Engineer: How does a nanobody grip a mostly helical surface where leucine, alanine and proline lie between charged side chains? It has to cover the nonpolar patches while accommodating the charges beside them. The target is an Hpt domain-containing protein from an unclassified Caulobacter.

Target sequence: MSELEDRFEALKRRFAARCAEDLPVIERALADPKAVSAEDLRFVVHRLSGAAGTFGFAELSAAAGEADDLLVADKSVPPDVLGRVAELTGAVMRDFGT

Starting nanobody: EVQLVESGGGLVQTGGSLRLSCTASGSLSSFLIIGWYRQVPGTQYELVAGIGFIGKKFYEDSVKGRFTISRDNAKNTLYLQMNSLKPEDTGMYYCAGYIFGILEFSWGQGTQVTVSS

Analyst: All the structures and binding outcomes here are computed, and none is measured. At the start, the binder's CDR2 residues F53, I54, K56 and F58 cover target L23, P24, R28, G90 and M93. In CDR1, L32 meets target A86 and E87, and I33 meets E27 and A31. CDR3 lies across target L30, D80, G83 and E87. From the framework, Y37 hydrogen-bonds to the backbone of target A31, and L47 rests against target D32.

Engineer: With that as the baseline, what does F100I do in CDR3?

Analyst: Predicted binding is about the same, so the baseline stays. Isoleucine rests against target E87 as phenylalanine does, which suggests that this contact needs no aromatic ring.

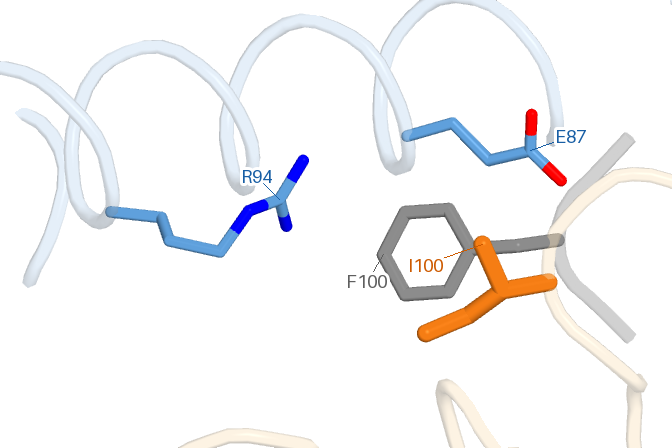
F100I is shown near target E87 and R94, with the old side chain in gray, the new one in orange and target residues in blue. The close-ups each come from a single predicted structure, whose polar contacts are dashed; some don't hold up in repeat predictions, and the text doesn't count them.

Engineer: And Y98F, in the same loop?

Analyst: It scores level with the baseline and is not kept. Tyrosine touches target L30, while phenylalanine, lacking the hydroxyl, also reaches P79 and G83. Binder L47 picks up target A31, and binder F105 picks up L30, but these added contacts bring no clear predicted gain.

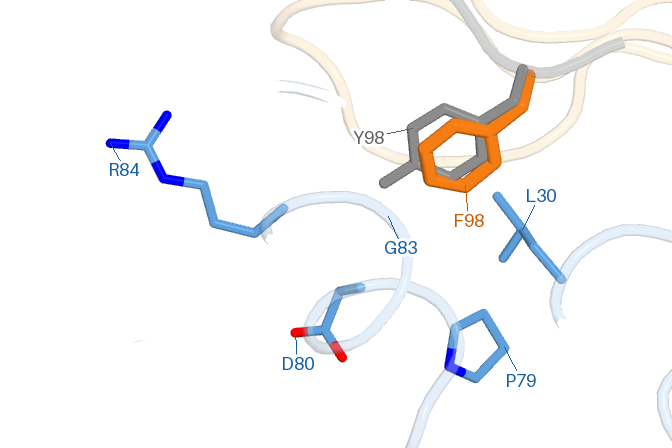
Y98F is shown with target L30, P79, D80, G83 and R84.

Engineer: What about F58D/L103D?

Analyst: The modelled interaction gets much weaker. In the baseline, binder F58 lies against target P24 and R28, and L103 in CDR3 against target D80 and G83. The mutant has no reliable predicted arrangement. Replacing nonpolar surface with short carboxylates near target E27 and D80 is a plausible cause, though the two effects cannot be separated.

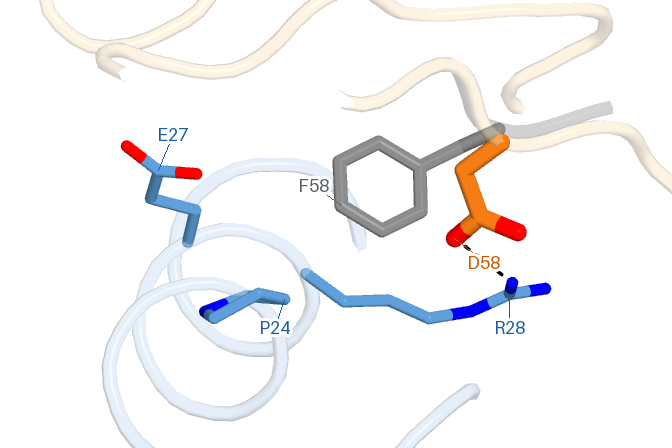
F58D is shown with target P24, E27 and R28.

Engineer: How does G52S/F53N/G101A fare?

Analyst: It scores far below the baseline and cannot be placed with confidence. Beforehand, binder G52 grazes target E27, and F53 covers target L23 and G90. The backbones of binder F53 and G101 hydrogen-bond to target E27 and E87, respectively. Enlarging the glycines could disturb those bonds, and asparagine offers less nonpolar cover.

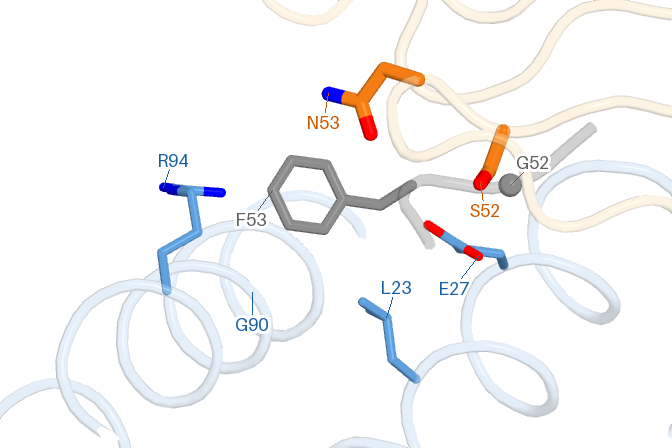
F53N and G52S are shown with target L23, E27, G90 and R94.

Engineer: What happens with Y98F/F100I together?

Analyst: The pair is predicted to strengthen binding and becomes the baseline. Binder F98 extends from target L30 to P79 and G83, I100 keeps the contact with target E87, and F105 gains target L30. A ring without a hydroxyl plausibly suits that nonpolar patch. Still, neither change helps alone, and the contacts do not explain why the combination does.

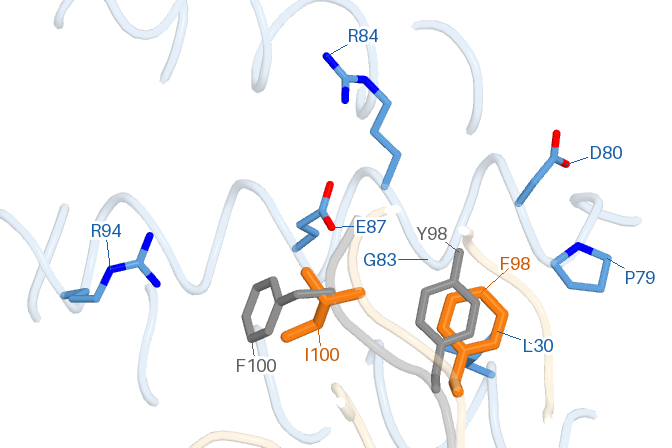
Y98F and F100I are shown with target residues including L30, P79, G83 and E87.

Engineer: From this baseline, what does K56A do in CDR2?

Analyst: The predicted effect is neutral, so lysine stays. Alanine still touches target P24, while binder L32 gains target G83 and binder F58 gains E27. The length and charge of lysine appear dispensable here.

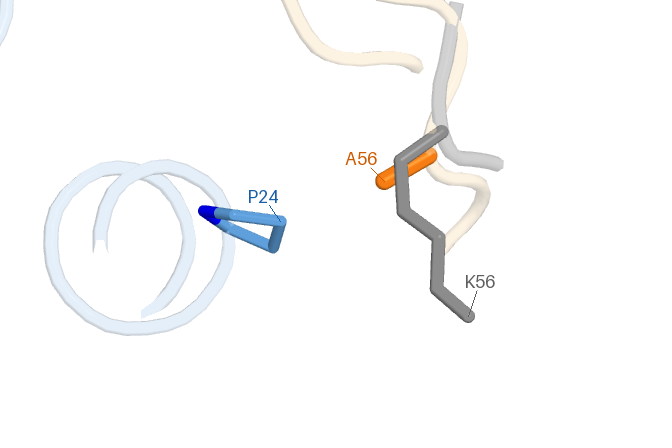
K56A is shown beside target P24.

Engineer: And G52N/F98L/G101N?

Analyst: That mutant is a much poorer predicted binder, with no dependable pose. It enlarges the glycine next to target E27 and the one whose backbone bonds to target E87, and removes the ring lying on target L30, P79 and G83. Crowding, altered loop shape or lost packing could each contribute.

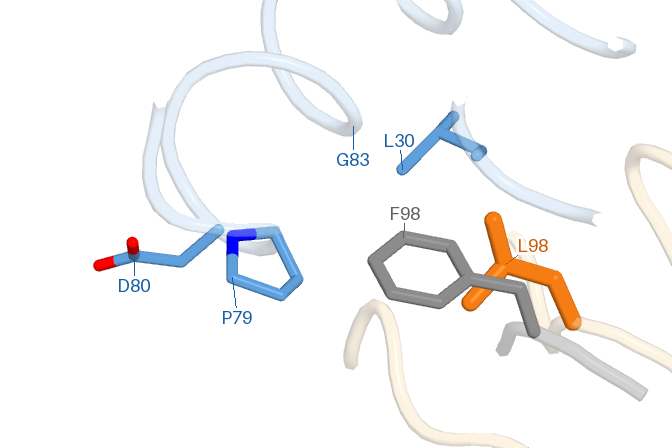
F98L is shown with target L30, P79, D80 and G83.

Engineer: What comes of F58W/F98H?

Analyst: The predicted effect is strongly negative, and the new contacts are uncertain. Tryptophan adds bulk where phenylalanine meets target P24 and R28, and histidine brings polarity to the patch around target L30 and P79. Either might fit badly, so keeping both positions aromatic appears insufficient.

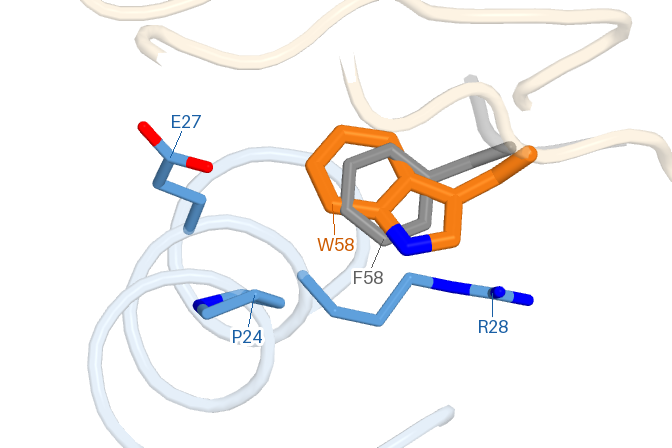
F58W is shown with target P24, E27 and R28.

Engineer: How about L32P/I33M/L103V?

Analyst: It is predicted to weaken binding greatly, and no convincing complex emerges. In the baseline, binder L32 touches target A86, I33 touches target E27 and A31, and L103 spans target D80, G83 and R84. Proline could distort CDR1, methionine is more flexible than isoleucine, and valine has less reach than leucine. None can be singled out.

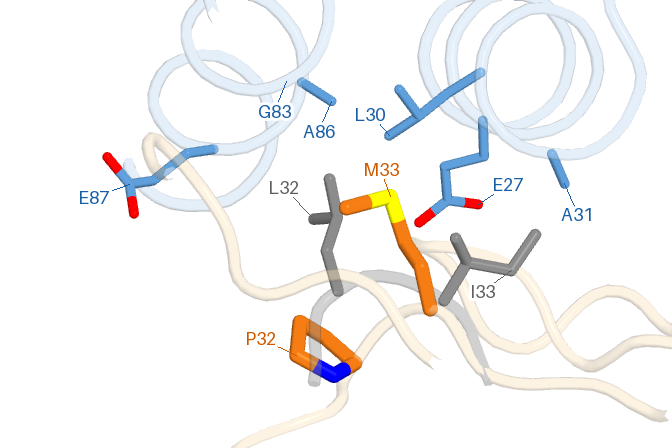
L32P and I33M are laid onto the earlier design's pose, near target E27, A31, A86 and E87.

Engineer: What does F105S do, further along CDR3?

Analyst: The modelled interaction gets weaker. Phenylalanine leans on target L30, whereas serine makes no lasting contact. Binder L32, I54 and F58 gain target G83, L23 and E27, respectively, without making up the loss. Nonpolar cover over target L30 seems to matter.

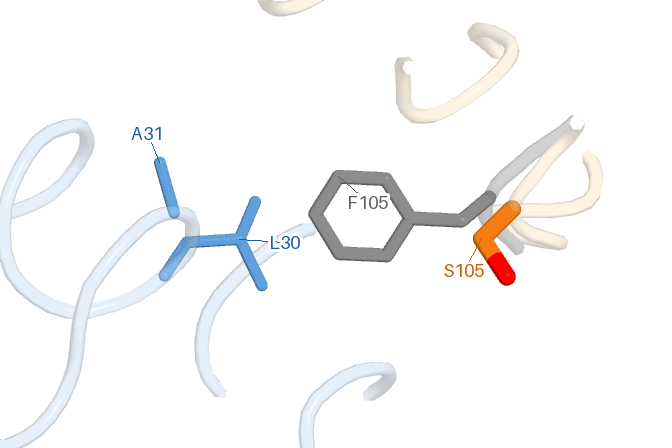
F105S is shown with target L30 and A31.

Engineer: And L32R/F53S/F58E?

Analyst: It scores far below the baseline, with no trustworthy placement. The nonpolar side chains that meet target A86, L23, G90, P24 and R28 all become charged or polar. Such groups cost more to remove from water, which may account for the result.

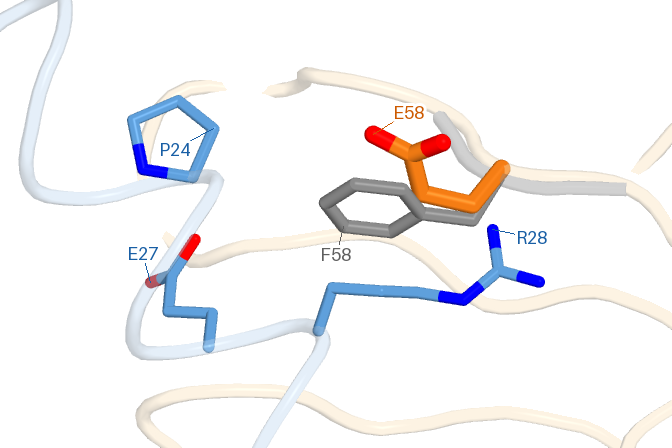
F58E is laid onto the earlier design's pose, beside target P24, E27 and R28.

Engineer: What is the outcome for F53Y/L103I?

Analyst: This mutant is a poorer predicted binder. Binder Y53 keeps target L23 and the backbone bond to E27, loses G90, and both touches and hydrogen-bonds to target R94. Binder I103 keeps target D80 and G83 but loses R84. Either change could be responsible, and an added hydrogen bond does not guarantee a gain.

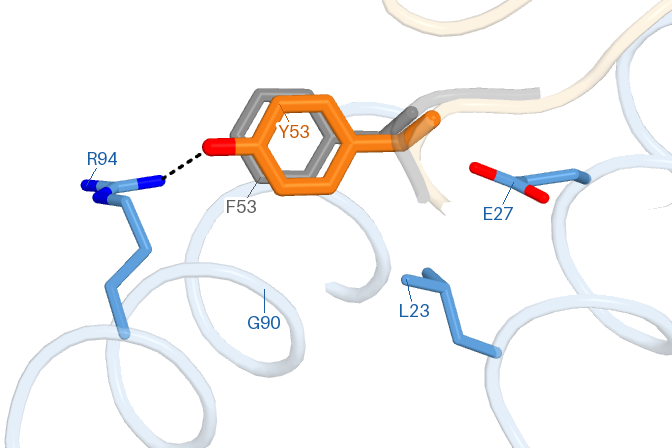
F53Y is shown with target L23, E27, G90 and R94.

Engineer: What about F58I/F98Q/I100V?

Analyst: The modelled interaction gets far weaker, and the pose is unresolved. The mutant gives up the rings over target P24 and R28 and over L30, P79 and G83, and shortens the side chain against target E87. Lost packing is a likely reason.

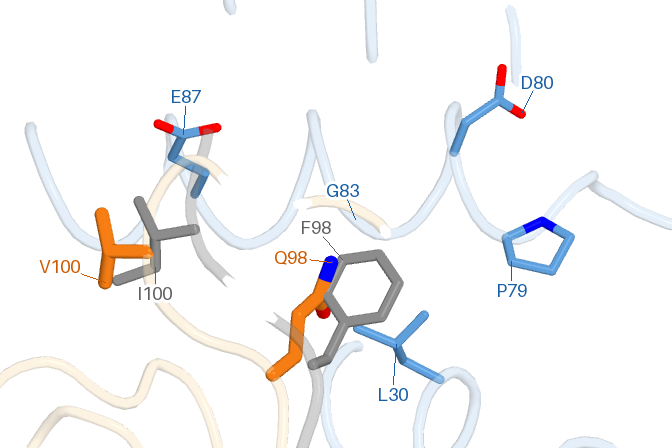
F98Q and I100V are shown with target L30, P79, D80, G83 and E87.

Engineer: And F58E alone?

Analyst: Its predicted effect is strongly negative. Replacing the ring on target P24 and R28 with glutamate is enough to leave no reliable pose. Target R28 might look like a salt-bridge partner, but target E27 is also close, so repulsion may compound the lost packing.

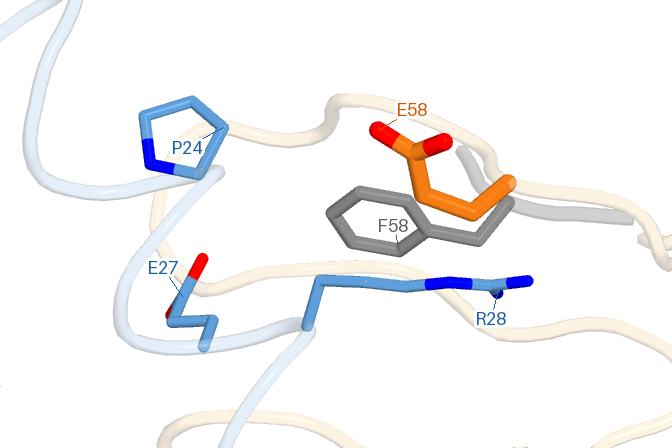
F58E is shown with target P24, E27 and R28.

Engineer: How does F58N compare with the baseline?

Analyst: It scores below it. Asparagine loses target P24 and only brushes R28. The drop is smaller than with glutamate, which fits one cost for removing the ring and another for adding negative charge.

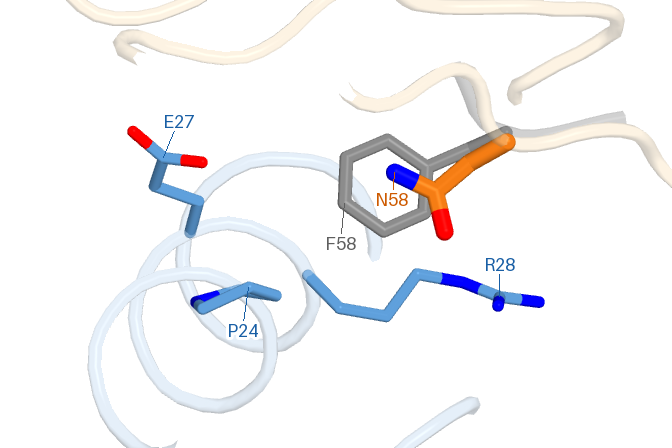
F58N is shown with target P24, E27 and R28.

Engineer: What does F98Q do by itself?

Analyst: It is predicted to weaken binding. Glutamine loses target P79 and only skims L30 and G83. Binder L103 also loses target R84, although binder I54 gains P24. A flexible amide probably covers this nonpolar patch less well than a phenyl ring.

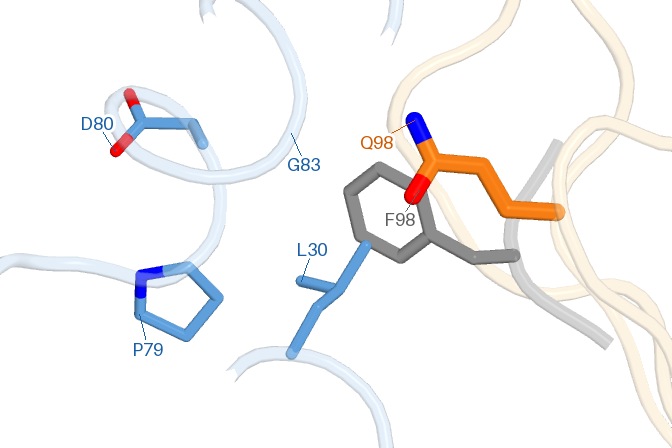
F98Q is shown with target L30, P79, D80 and G83.

Engineer: And E104K in CDR3?

Analyst: The modelled interaction gets much stronger, and this mutant becomes the baseline. Neither glutamate nor lysine makes a persistent target contact, so contacts do not explain it. The target is acidic overall, with D80 and E87 along this loop's footprint, so the charge reversal may improve longer-range electrostatics.

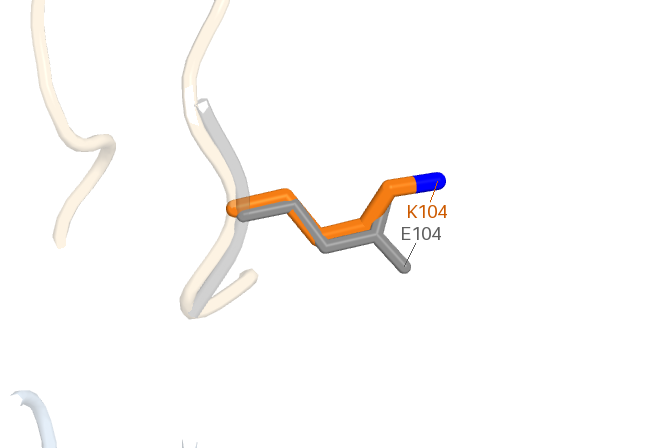
E104K is shown with no target residue close enough to be drawn.

Engineer: What follows from S30R/F53L/K57L?

Analyst: The predicted effect is positive, and all three changes are kept. In the current baseline, binder F53 touches target L23, G90 and R94. Leucine retains only L23 and the backbone bond to target E27. Binder positions 30 in CDR1 and 57 in CDR2 have no stable target contact before or after. The source of the gain is unclear, but the ring at 53 is dispensable in this combination.

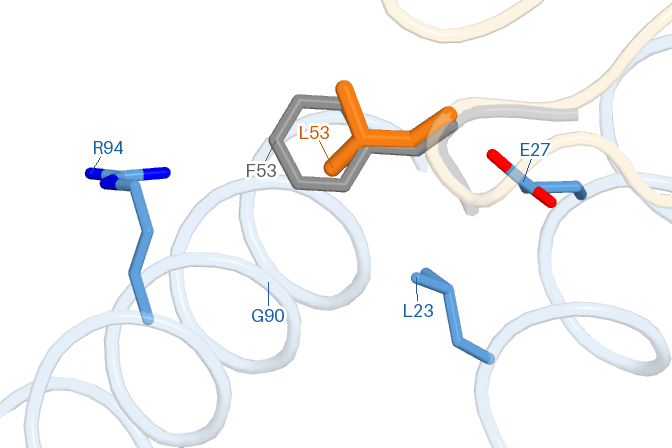
F53L is shown with target L23, E27, G90 and R94.

Engineer: Which design is best overall?

Analyst: It is S30R/F53L/K57L/Y98F/F100I/E104K, a far better predicted binder than the start, with a confidently modelled interface.

Final sequence: EVQLVESGGGLVQTGGSLRLSCTASGSLSRFLIIGWYRQVPGTQYELVAGIGLIGKLFYEDSVKGRFTISRDNAKNTLYLQMNSLKPEDTGMYYCAGFIIGILKFSWGQGTQVTVSS

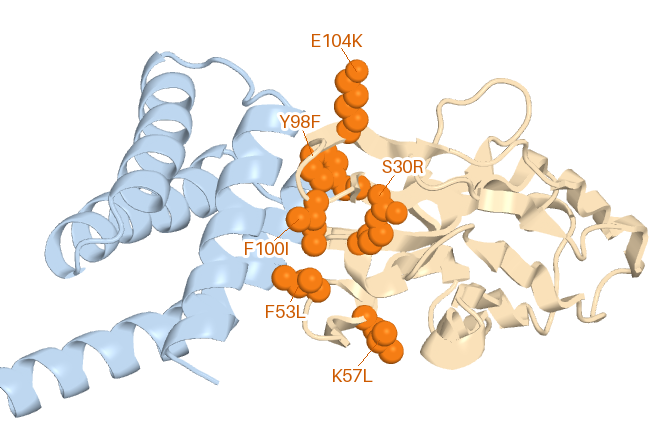
The whole final complex is shown with the target in pale blue, the binder in pale orange and the side chains that differ from the start as orange spheres.

Engineer: So what does this target want from a binder?

Analyst: The predictions favor phenylalanine at binder position 58, over target P24 and R28, and at 98 and 105, around target L30. They also favor lysine over glutamate at binder 104, despite its lack of steady contact. Binder 53 can be phenylalanine or, in the final combination, leucine. Position 100 accepts isoleucine, which helps when paired with F98, and 56 tolerates alanine.

The best design also keeps nonpolar binder L32, I33, I54 and L103, the Y37 bond to target A31, and backbone bonds from binder 53 and 101 to target E27 and E87, although no mutant isolates their contributions.

The predictions argue against the polar replacements tried for binder F58, F98 and F105, above all an acid at 58. Enlarging binder G52 and G101 also looks risky, though that evidence comes only from combined changes.